# Nanobody design against a Fic-family toxin

The target is the Fic-family toxin component of a toxin-antitoxin system from Stappiaceae.

Target sequence: MILPSEPVWLSAEDAEAIVGALAELYPDHRVQVVRPHSLGGALERACNRYHYNSERNLFRLAADYVYSLGKAHALVDGNKRLAFMSALVFLELNGFRLNEPEDQFFAVFVKALMADRINVEMLAMVFQSTSERLS

Starting nanobody, numbered sequentially: QVQLQESGGGLVQAGGSLRLSCAASGTISRTLAMGWYRQAPGKQREWVAGIYPNGSTEYADFVKGRFTISRDNAKNTVFLQMNSLKPEDTAVYYCNRILSTYGIALGPWGKGTQVTVSS

Predicted starting complex, target first:
């Protein structure tokens, strides 16, 4: 049996890389950090839940990134895209990719989370049901 | 911080071969997929090949069977072996980290290495 290990967490450098990638993909949008303190705080939520709330489900931790980054409003534009892409990077750093079953599938659920129509647990189930192990 | 340096480009006749190298530097080991992109003059940068941490590989249709991506984790180096080169392969080649879900390069981009294939 492989013992559970602490996940690899997103760094500030990872977040900067993700913002840069989004700015390149959406050049007509102002994908710029305007609240770097809020961005930094949002990046800590998943790790804090792991350490202080004993959260061990990788997909719930990924959904925590979506929630915290989406609510932080750290960017002029592109906050939902930052939130979702960050969850994808976190999952891939930890051995999983997501397979989108149809166009805009994840966008529907991310928007629903931001509008508080679903919760982190429900998004985590969506992530897990569409996931594929990379090893 | 991860820094990526491409090398191994040059001028080669059609039908020839080149081997590109991508050396990562910095203190942080990354477990994301790695890949090669290329950009010809006046065109958009396009994905060429990717390699996952587990060693599995993917290729763009236009290089099928001619190029091979590989990785030496001990040296933190990714390679692109290019065989049967054609003039349309002329481009600057770049390596980068890839978010494999959508094939998105995470940057930053290096200077690249020029490959020129003469007819």
């Amino acid at each position: 049996m492989i013992l559970p290990s602490e996940p690899v967490w997103l760094s500030a450098e990872d977040a900067e890389a993700i913002v840069g990638a989004l700015a390149e993909l959406y050049p007509d949008h102002r994908v710029q950090v305007v609240r770097p303190h809020s961005l930094g705080g949002a990046l800590e939520r998943a790790c804090n839940r792991y350490h202080y709330n004993s959260e061990r489900n990788l997909f719930r931790l990924a959904a925590d990134y979506v929630y915290s980054l989406g609510k932080a409003h750290a960017l002029v534009d592109g906050n939902k895209r930052l939130a979702f892409m960050s969850a994808l990077v976190f999952l891939e750093l930890n051995g999983f990719r997501l397979n989108e079953p149809e166009d805009q599938f994840f966008a529907v659920f991310v928007k629903a989370l931001m509008a508080d129509r679903i919760n982190v647990e429900m998004l985590a189930m969506v992530f897990q049901s569409t996931s594929e192990r990379l090893s | 911080q991860v820094q990526l340096q491409e090398s191994g480009g040059g001028l080669v006749q059609a039908g020839g071969s080149l081997r590109l190298s991508c050396a990562a530097s910095g203190t942080i080991s990354r477990t994301l997929a790695m890949g090669w992109y290329r950009q010809a003059p006046g065109k958009q940068r396009e994905w060429v090949a990717g390699i996952y941490p587990n060693g599995s590989t993917e290729y763009a249709d236009f290089v099928k069977g001619r190029f091979t991506i590989s990785r030496d984790n001990a040296k933190n180096t990714v390679f692109l072996q290019m065989n049967s080169l054609k003039p349309e392969d002329t481009a600057v080649y770049y390596c980068n980290r890839i978010l494999s879900t959508y094939g998105i390069a995470l940057g930053p981009w290096g200077k690249g290495t020029q490959v020129t294939v003469s007819s």

All structures and outcomes below are model-based predictions, untested by experiment.

## CDR2 and the base of CDR3

Candidate 1 carries Y52T and I98M. In CDR2, Y52 hydrogen-bonds to target R97 and rests on target L134, while I98 in CDR3 only grazes target E92. Predicted binding improves, and this variant becomes the current lead. T52 has no steady contact, M98 still only grazes the target, and some CDR3 packing is lost, so the contacts do not explain the gain.

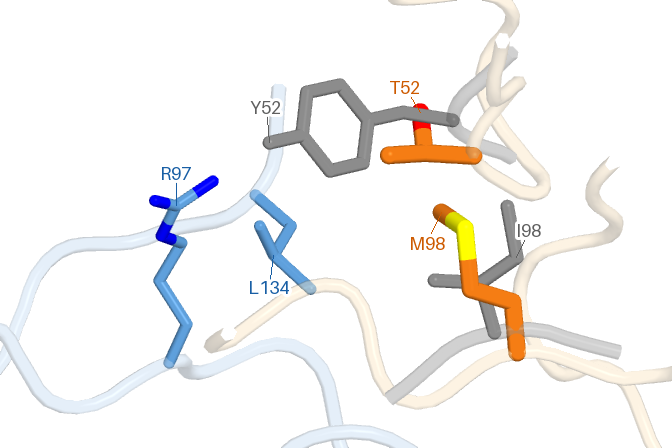
Y52T and I98M near target R97 and L134, with old side chains gray, new ones orange and target residues blue. These views use one predicted model apiece and draw its polar contacts as dashes; the text counts only contacts that most of the models share.

Candidate 2 adds N54D, L99Q and G103K. N54 hydrogen-bonds to the target L134 backbone and touches target S135, L99 packs against target L88, V89 and E92, and G103 has no stable partner. Predicted affinity is higher, making this the current lead. Q99 keeps the L88 contact and hydrogen-bonds to target E92, plausibly suiting a spot where hydrophobic and acidic groups meet. Binder Y102 and I104 regain packing, although binder T101 loses its bonds to target E92. D54 keeps only the S135 contact, and K103 sits near the like-charged target R97. No single mutation can be credited.

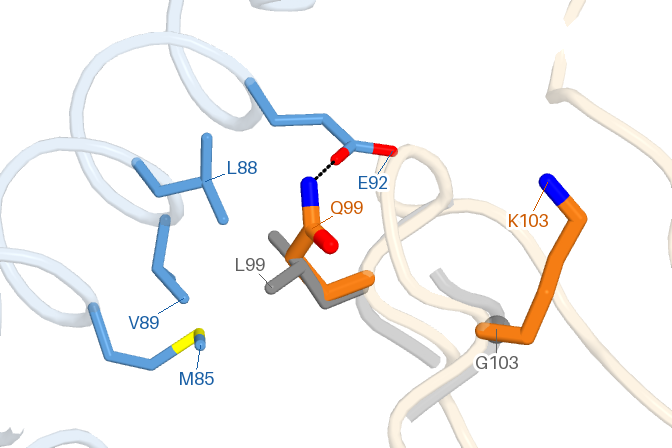
L99Q and G103K, with target M85, L88, V89 and E92.

## CDR3 and its neighbors along the target helices

Candidate 3 combines Q99L, S100T and G107S. Q99 contacts target L88 and E92, S100 bonds to target E92 through backbone and side chain, and G107 brushes target A17. The modelled complex seems just as tightly bound, so the lead stands. L99 packs more widely, T100 preserves both bonds, and S107 forms a backbone hydrogen bond with target A17. Losing the salt bridge from binder R97 to target D14 may offset these gains.

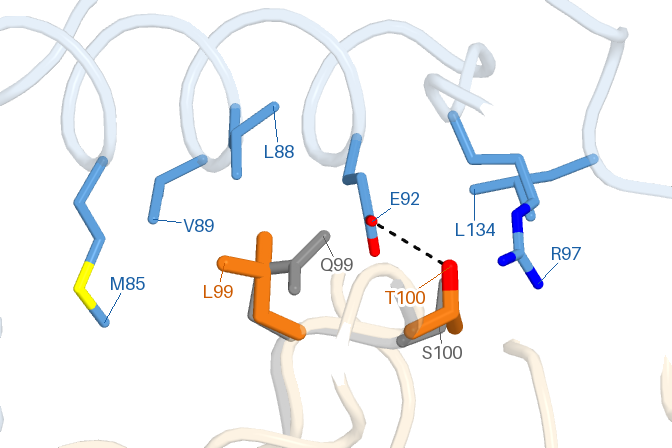
Q99L and S100T, with target M85, L88, V89, E92, R97 and L134.

Candidate 4 pairs S100D, at the serine bonded to target E92, with A105T, where alanine skims target A21. The interface is predicted to bind far worse, and no reliable pose emerges. An aspartate beside target E92 would invite charge repulsion, though T105 could also contribute.

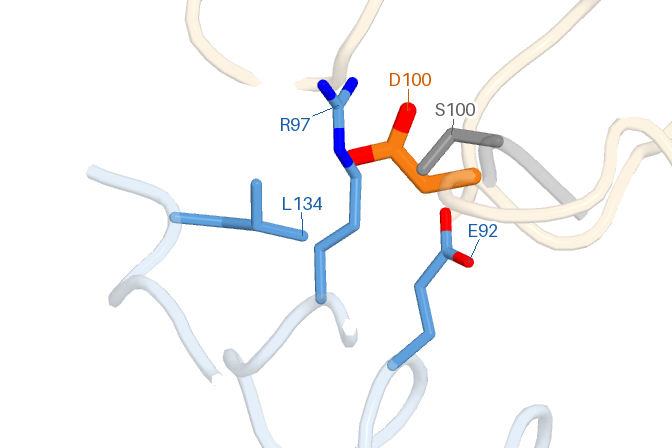
S100D laid onto the lead's pose, with target E92, R97 and L134.

Candidate 5 carries D54G, T101I and G107F. D54 touches target S135, T101 packs against target L88 and bonds to the target L98 backbone, and G107 lies by target A17. Predicted binding deteriorates sharply. I101 contacts target R97 and L98 but, lacking a hydroxyl, loses the hydrogen bond, which may be part of the cost. G54 and F107 find no steady partners, and the salt bridge from binder R45 to target E24 disappears.

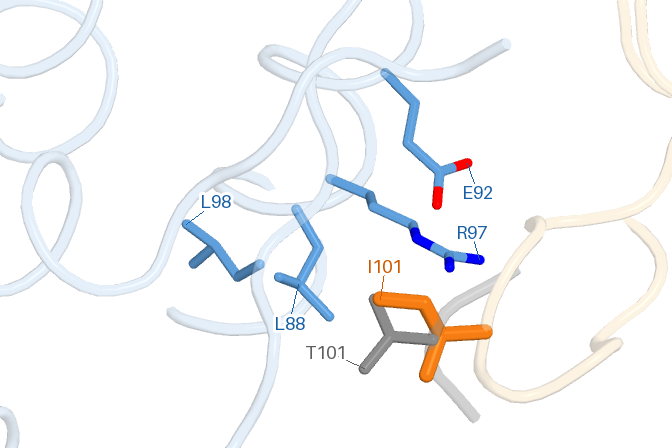
T101I, with target L88, E92, R97 and L98.

Candidate 6 introduces L32I, L106N and G107Q. L32 in CDR1 rests on target E92 and L93, L106 on target I18 and V89, and G107 grazes target A17. Predicted affinity is far lower than the lead's, and the pose is too uncertain to read. Polar asparagine on a hydrophobic patch is one plausible cause among the three mutations.

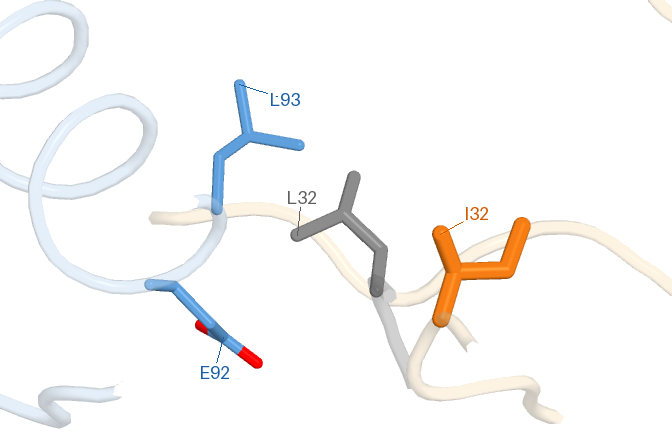
L32I laid onto the lead's pose, with target E92 and L93.

## CDR1 and the surface around target E92

Candidate 7 carries R30K, T31R and S100L. R30 forms a salt bridge with target D14 and bonds to the target W9 backbone, T31 skims target E92 and L93, and S100 bonds to target E92. The modelled complex seems as tightly bound as before, and the lead is retained. K30 loses both interactions, while R31 packs against target V8 and L93. L100 keeps the backbone bond and rests on target E92, R97 and L134, suggesting that added packing can make up for the missing hydroxyl.

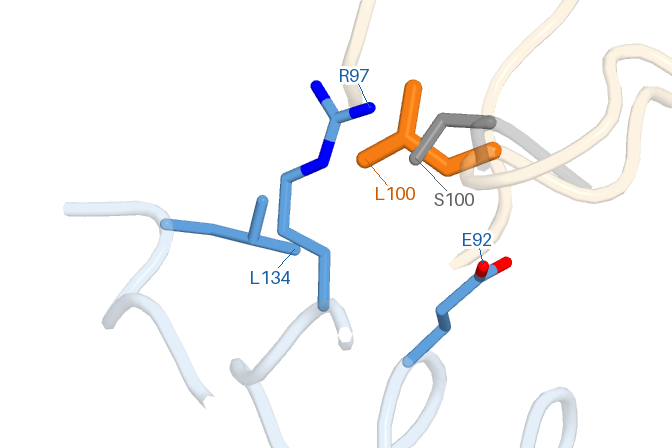
S100L, with target E92, R97 and L134.

Candidate 8 restores three starting residues through D54N, M98I and Q99L. D54 touches target S135, M98 grazes target E92, and Q99 contacts target L88 and E92. The computed interface binds far worse. N54 and I98 hardly reach the target, L99 packs against target L88, V89 and E92, and binder T101 trades its bond to target L98 for bonds to target E92. Since candidate 3 tolerates L99, suspicion falls more on positions 54 and 98.

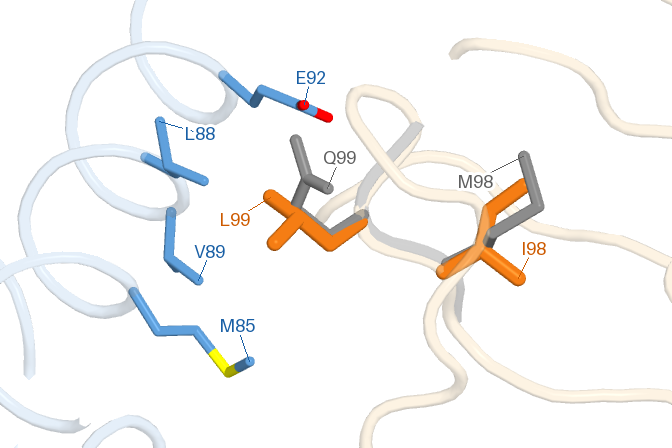
Q99L and M98I, with target M85, L88, V89 and E92.

Candidate 9 pairs R30K with A33L. R30 engages target W9 and D14, whereas A33 just reaches target E92. Predicted binding persists unchanged, leaving the lead in place. K30 again has no steady partner. L33 packs against target E92 and L134 while binder L32 loses its contacts, so one leucine may be standing in for the other.

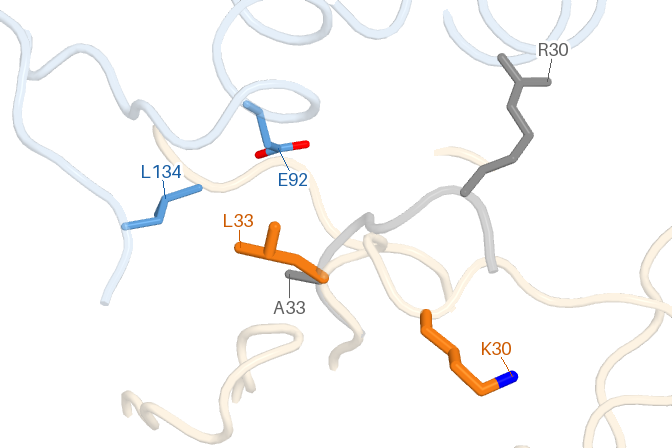
R30K and A33L with target E92 and L134, the old binder laid onto the new pose.

## The CDR3 tip and its flanks

Candidate 10 carries T31N and T101Y. T31 skims target E92 and L93, and T101 contacts target L88 and the target L98 backbone. Predicted affinity is far lower. N31 bonds to the target L93 backbone, while Y101 moves to target N99 and E100, bonding to the latter's backbone. The salt bridge from binder E58 to target R97 is lost. As with isoleucine, the larger residue at 101 leaves the threonine's niche, which may matter more than the new bonds.

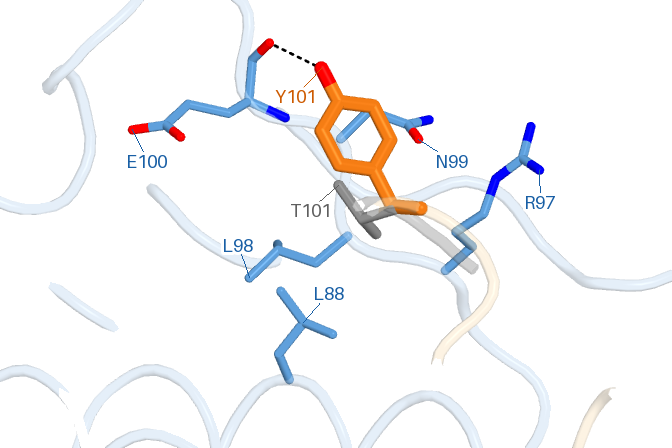
T101Y, with target L88, R97, L98, N99 and E100.

Candidate 11 combines R97F, I104F and G107Y. Binder R97 pairs with target D14, I104 packs against target L25 and M85, and G107 brushes target A17. The modelled complex seems more loosely bound. F97 has no stable contact, F104 shifts to target M85 and L88, and Y107 rests on target A17 and bonds to target D14. That neutral bond may be a poor replacement for the salt bridge.

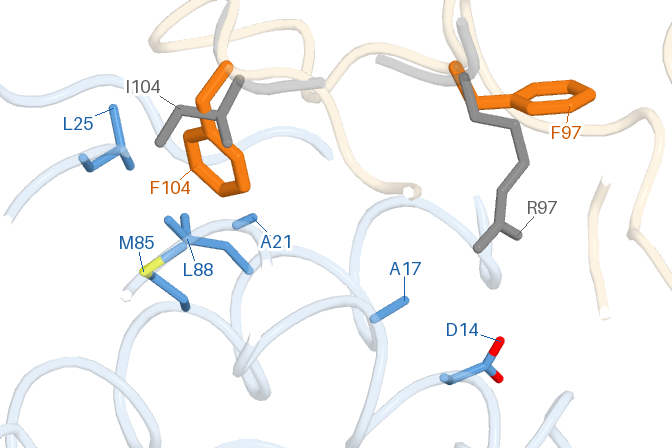
I104F and R97F, with target D14, A17, A21, L25, M85 and L88.

Candidate 12 introduces T31V, D54H and S100Y. T31 grazes target E92 and L93, D54 touches target S135, and S100 bonds to target E92. The interface is predicted to bind worse. V31 packs against target L93, and H54 hardly reaches target S135. Y100 makes much the same contacts as the tolerated L100, so these alone do not explain the decline.

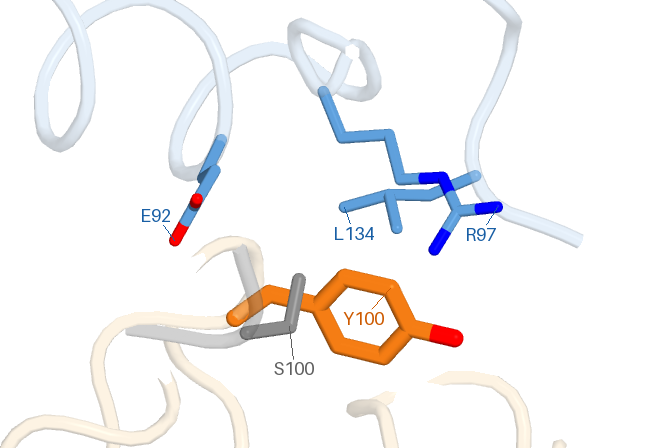
S100Y, with target E92, R97 and L134.

## CDR2, CDR1 and the target's C-terminal end

Candidate 13 carries D54N, S56K and Q99L. D54 rests on target S135, S56 has no steady partner, and Q99 contacts target L88 and E92. Predicted binding holds level, and the lead stays. N54 bonds to the target L134 backbone, L99 adds packing on target V89, and K56 forms a salt bridge with target E132 while approaching the like-charged target R97. Candidate 8 shares N54 and L99 but lacks M98, hinting that the methionine matters, although K56 could be compensating here.

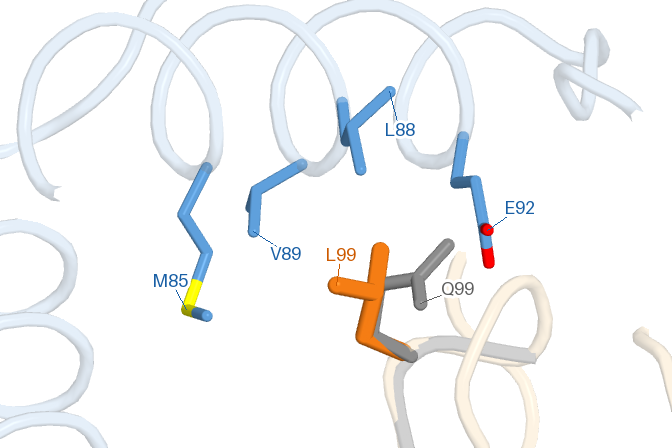
Q99L, with target M85, L88, V89 and E92.

Candidate 14 pairs T31F with G107L, replacing residues that lightly touch target E92 and L93, and target A17, respectively. Predicted affinity is far lower. The pose shifts, neither new side chain packs firmly, and binder L32 loses its contacts. The added bulk may be pushing the nanobody out of position.

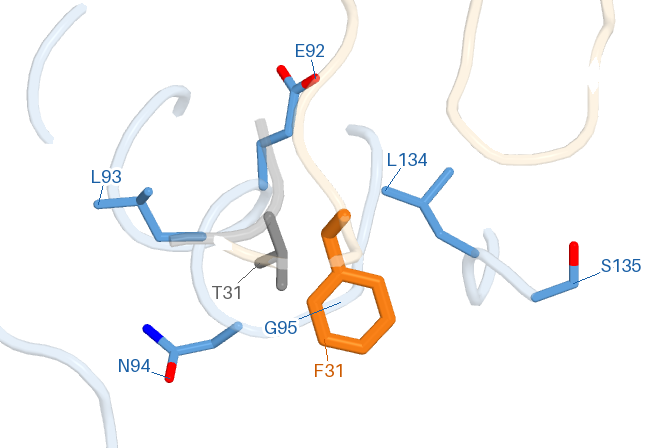
T31F, with target E92, L93, N94, G95, L134 and S135.

## The hydrophobic face of the target helices

Candidate 15 combines L32V, Q99L and L106V. L32 contacts target E92 and L93, Q99 target L88 and E92, and L106 target I18 and V89. The modelled complex seems more loosely bound. V32 retains only target L93 and V106 only target V89, while L99 packs as in candidate 13. The shorter valines probably fill their sites less well.

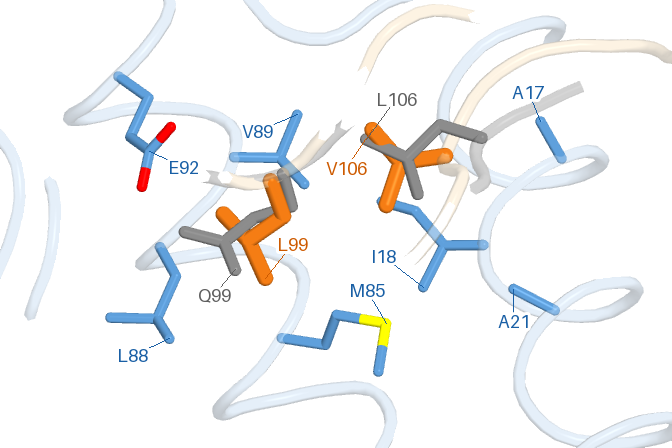
Q99L and L106V, with target A17, I18, A21, M85, L88, V89 and E92.

Candidate 16 carries Q99Y, at the glutamine against target L88 and E92, and G107D, beside target A17. The computed interface binds far worse and has no dependable pose. Tyrosine may be too large for a site that accepts glutamine or leucine, or aspartate may sit badly near the acidic target D14.

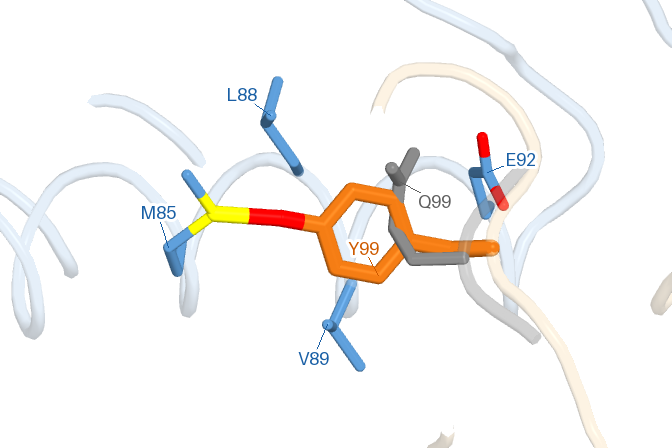
Q99Y, with target M85, L88, V89 and E92.

Candidate 17 introduces Y102W and L106W. Y102 packs against target F84, L88 and E100 and hydrogen-bonds to the last, while L106 covers target I18 and V89. Predicted binding deteriorates greatly. W102 adds target F106 but loses the hydrogen bond, and W106 spreads onto target D14 and L93. Binder L32 and D54 lose packing, suggesting that the large rings disturb the fit elsewhere.

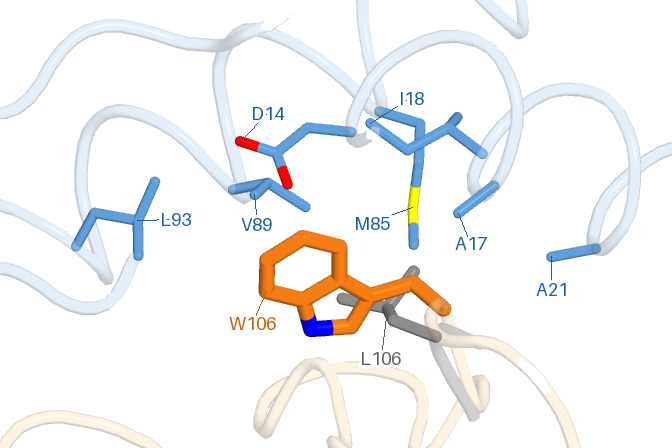
L106W, with target D14, A17, I18, A21, M85, V89 and L93.

Candidate 18 pairs T31Q with Y102E. T31 skims target E92 and L93, and Y102 engages target F84, L88 and E100. Predicted affinity is far lower. Q31 packs against target L93, but E102 touches only target M85, and binder R45 loses its salt bridge. Glutamate probably suits neither the hydrophobic patch nor the nearby target E100.

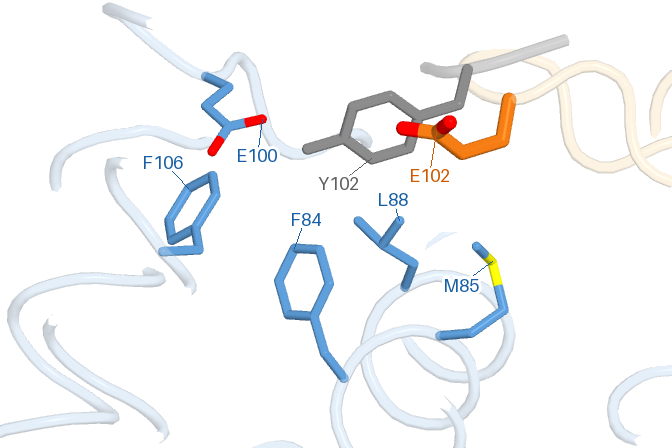
Y102E, with target F84, M85, L88, E100 and F106.

## What the target wants from a binder

The best design overall is candidate 2, carrying Y52T, N54D, I98M, L99Q and G103K. It is predicted to bind far better than the starting nanobody, with a confidently modelled interface.

Final sequence: QVQLQESGGGLVQAGGSLRLSCAASGTISRTLAMGWYRQAPGKQREWVAGITPDGSTEYADFVKGRFTISRDNAKNTVFLQMNSLKPEDTAVYYCNRMQSTYKIALGPWGKGTQVTVSS

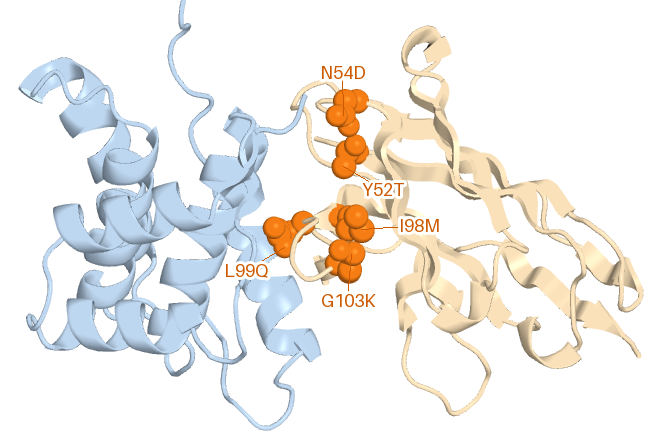
The final complex, with the target pale blue, the binder pale orange and side chains that differ from the start as orange spheres.

Because every candidate changes several residues, preferences at single positions are inferences. The predictions favor medium-sized aliphatic side chains on the target's helices: binder L32 against target L93, I104 against target L25 and M85, and L106 against target I18 and V89. They also favor tyrosine at binder 102, whose ring covers target F84 and L88 while it hydrogen-bonds to target E100, and threonine at 101, bonded to the target L98 backbone.

Around target E92, binder 99 accepts glutamine or leucine, and 100 accepts serine, threonine or leucine with its backbone bond intact. M98 appears worth keeping despite little direct contact. Salt bridges join binder R30 and R97 to target D14, binder R45 to target E24, and binder E58 to target R97, though the R30 bridge appears replaceable.

The predictions disfavor acidic residues at binder 100 and 102, valine at 32 and 106, polar or oversized residues at 106, larger replacements for T101, and anything bigger than serine at 107.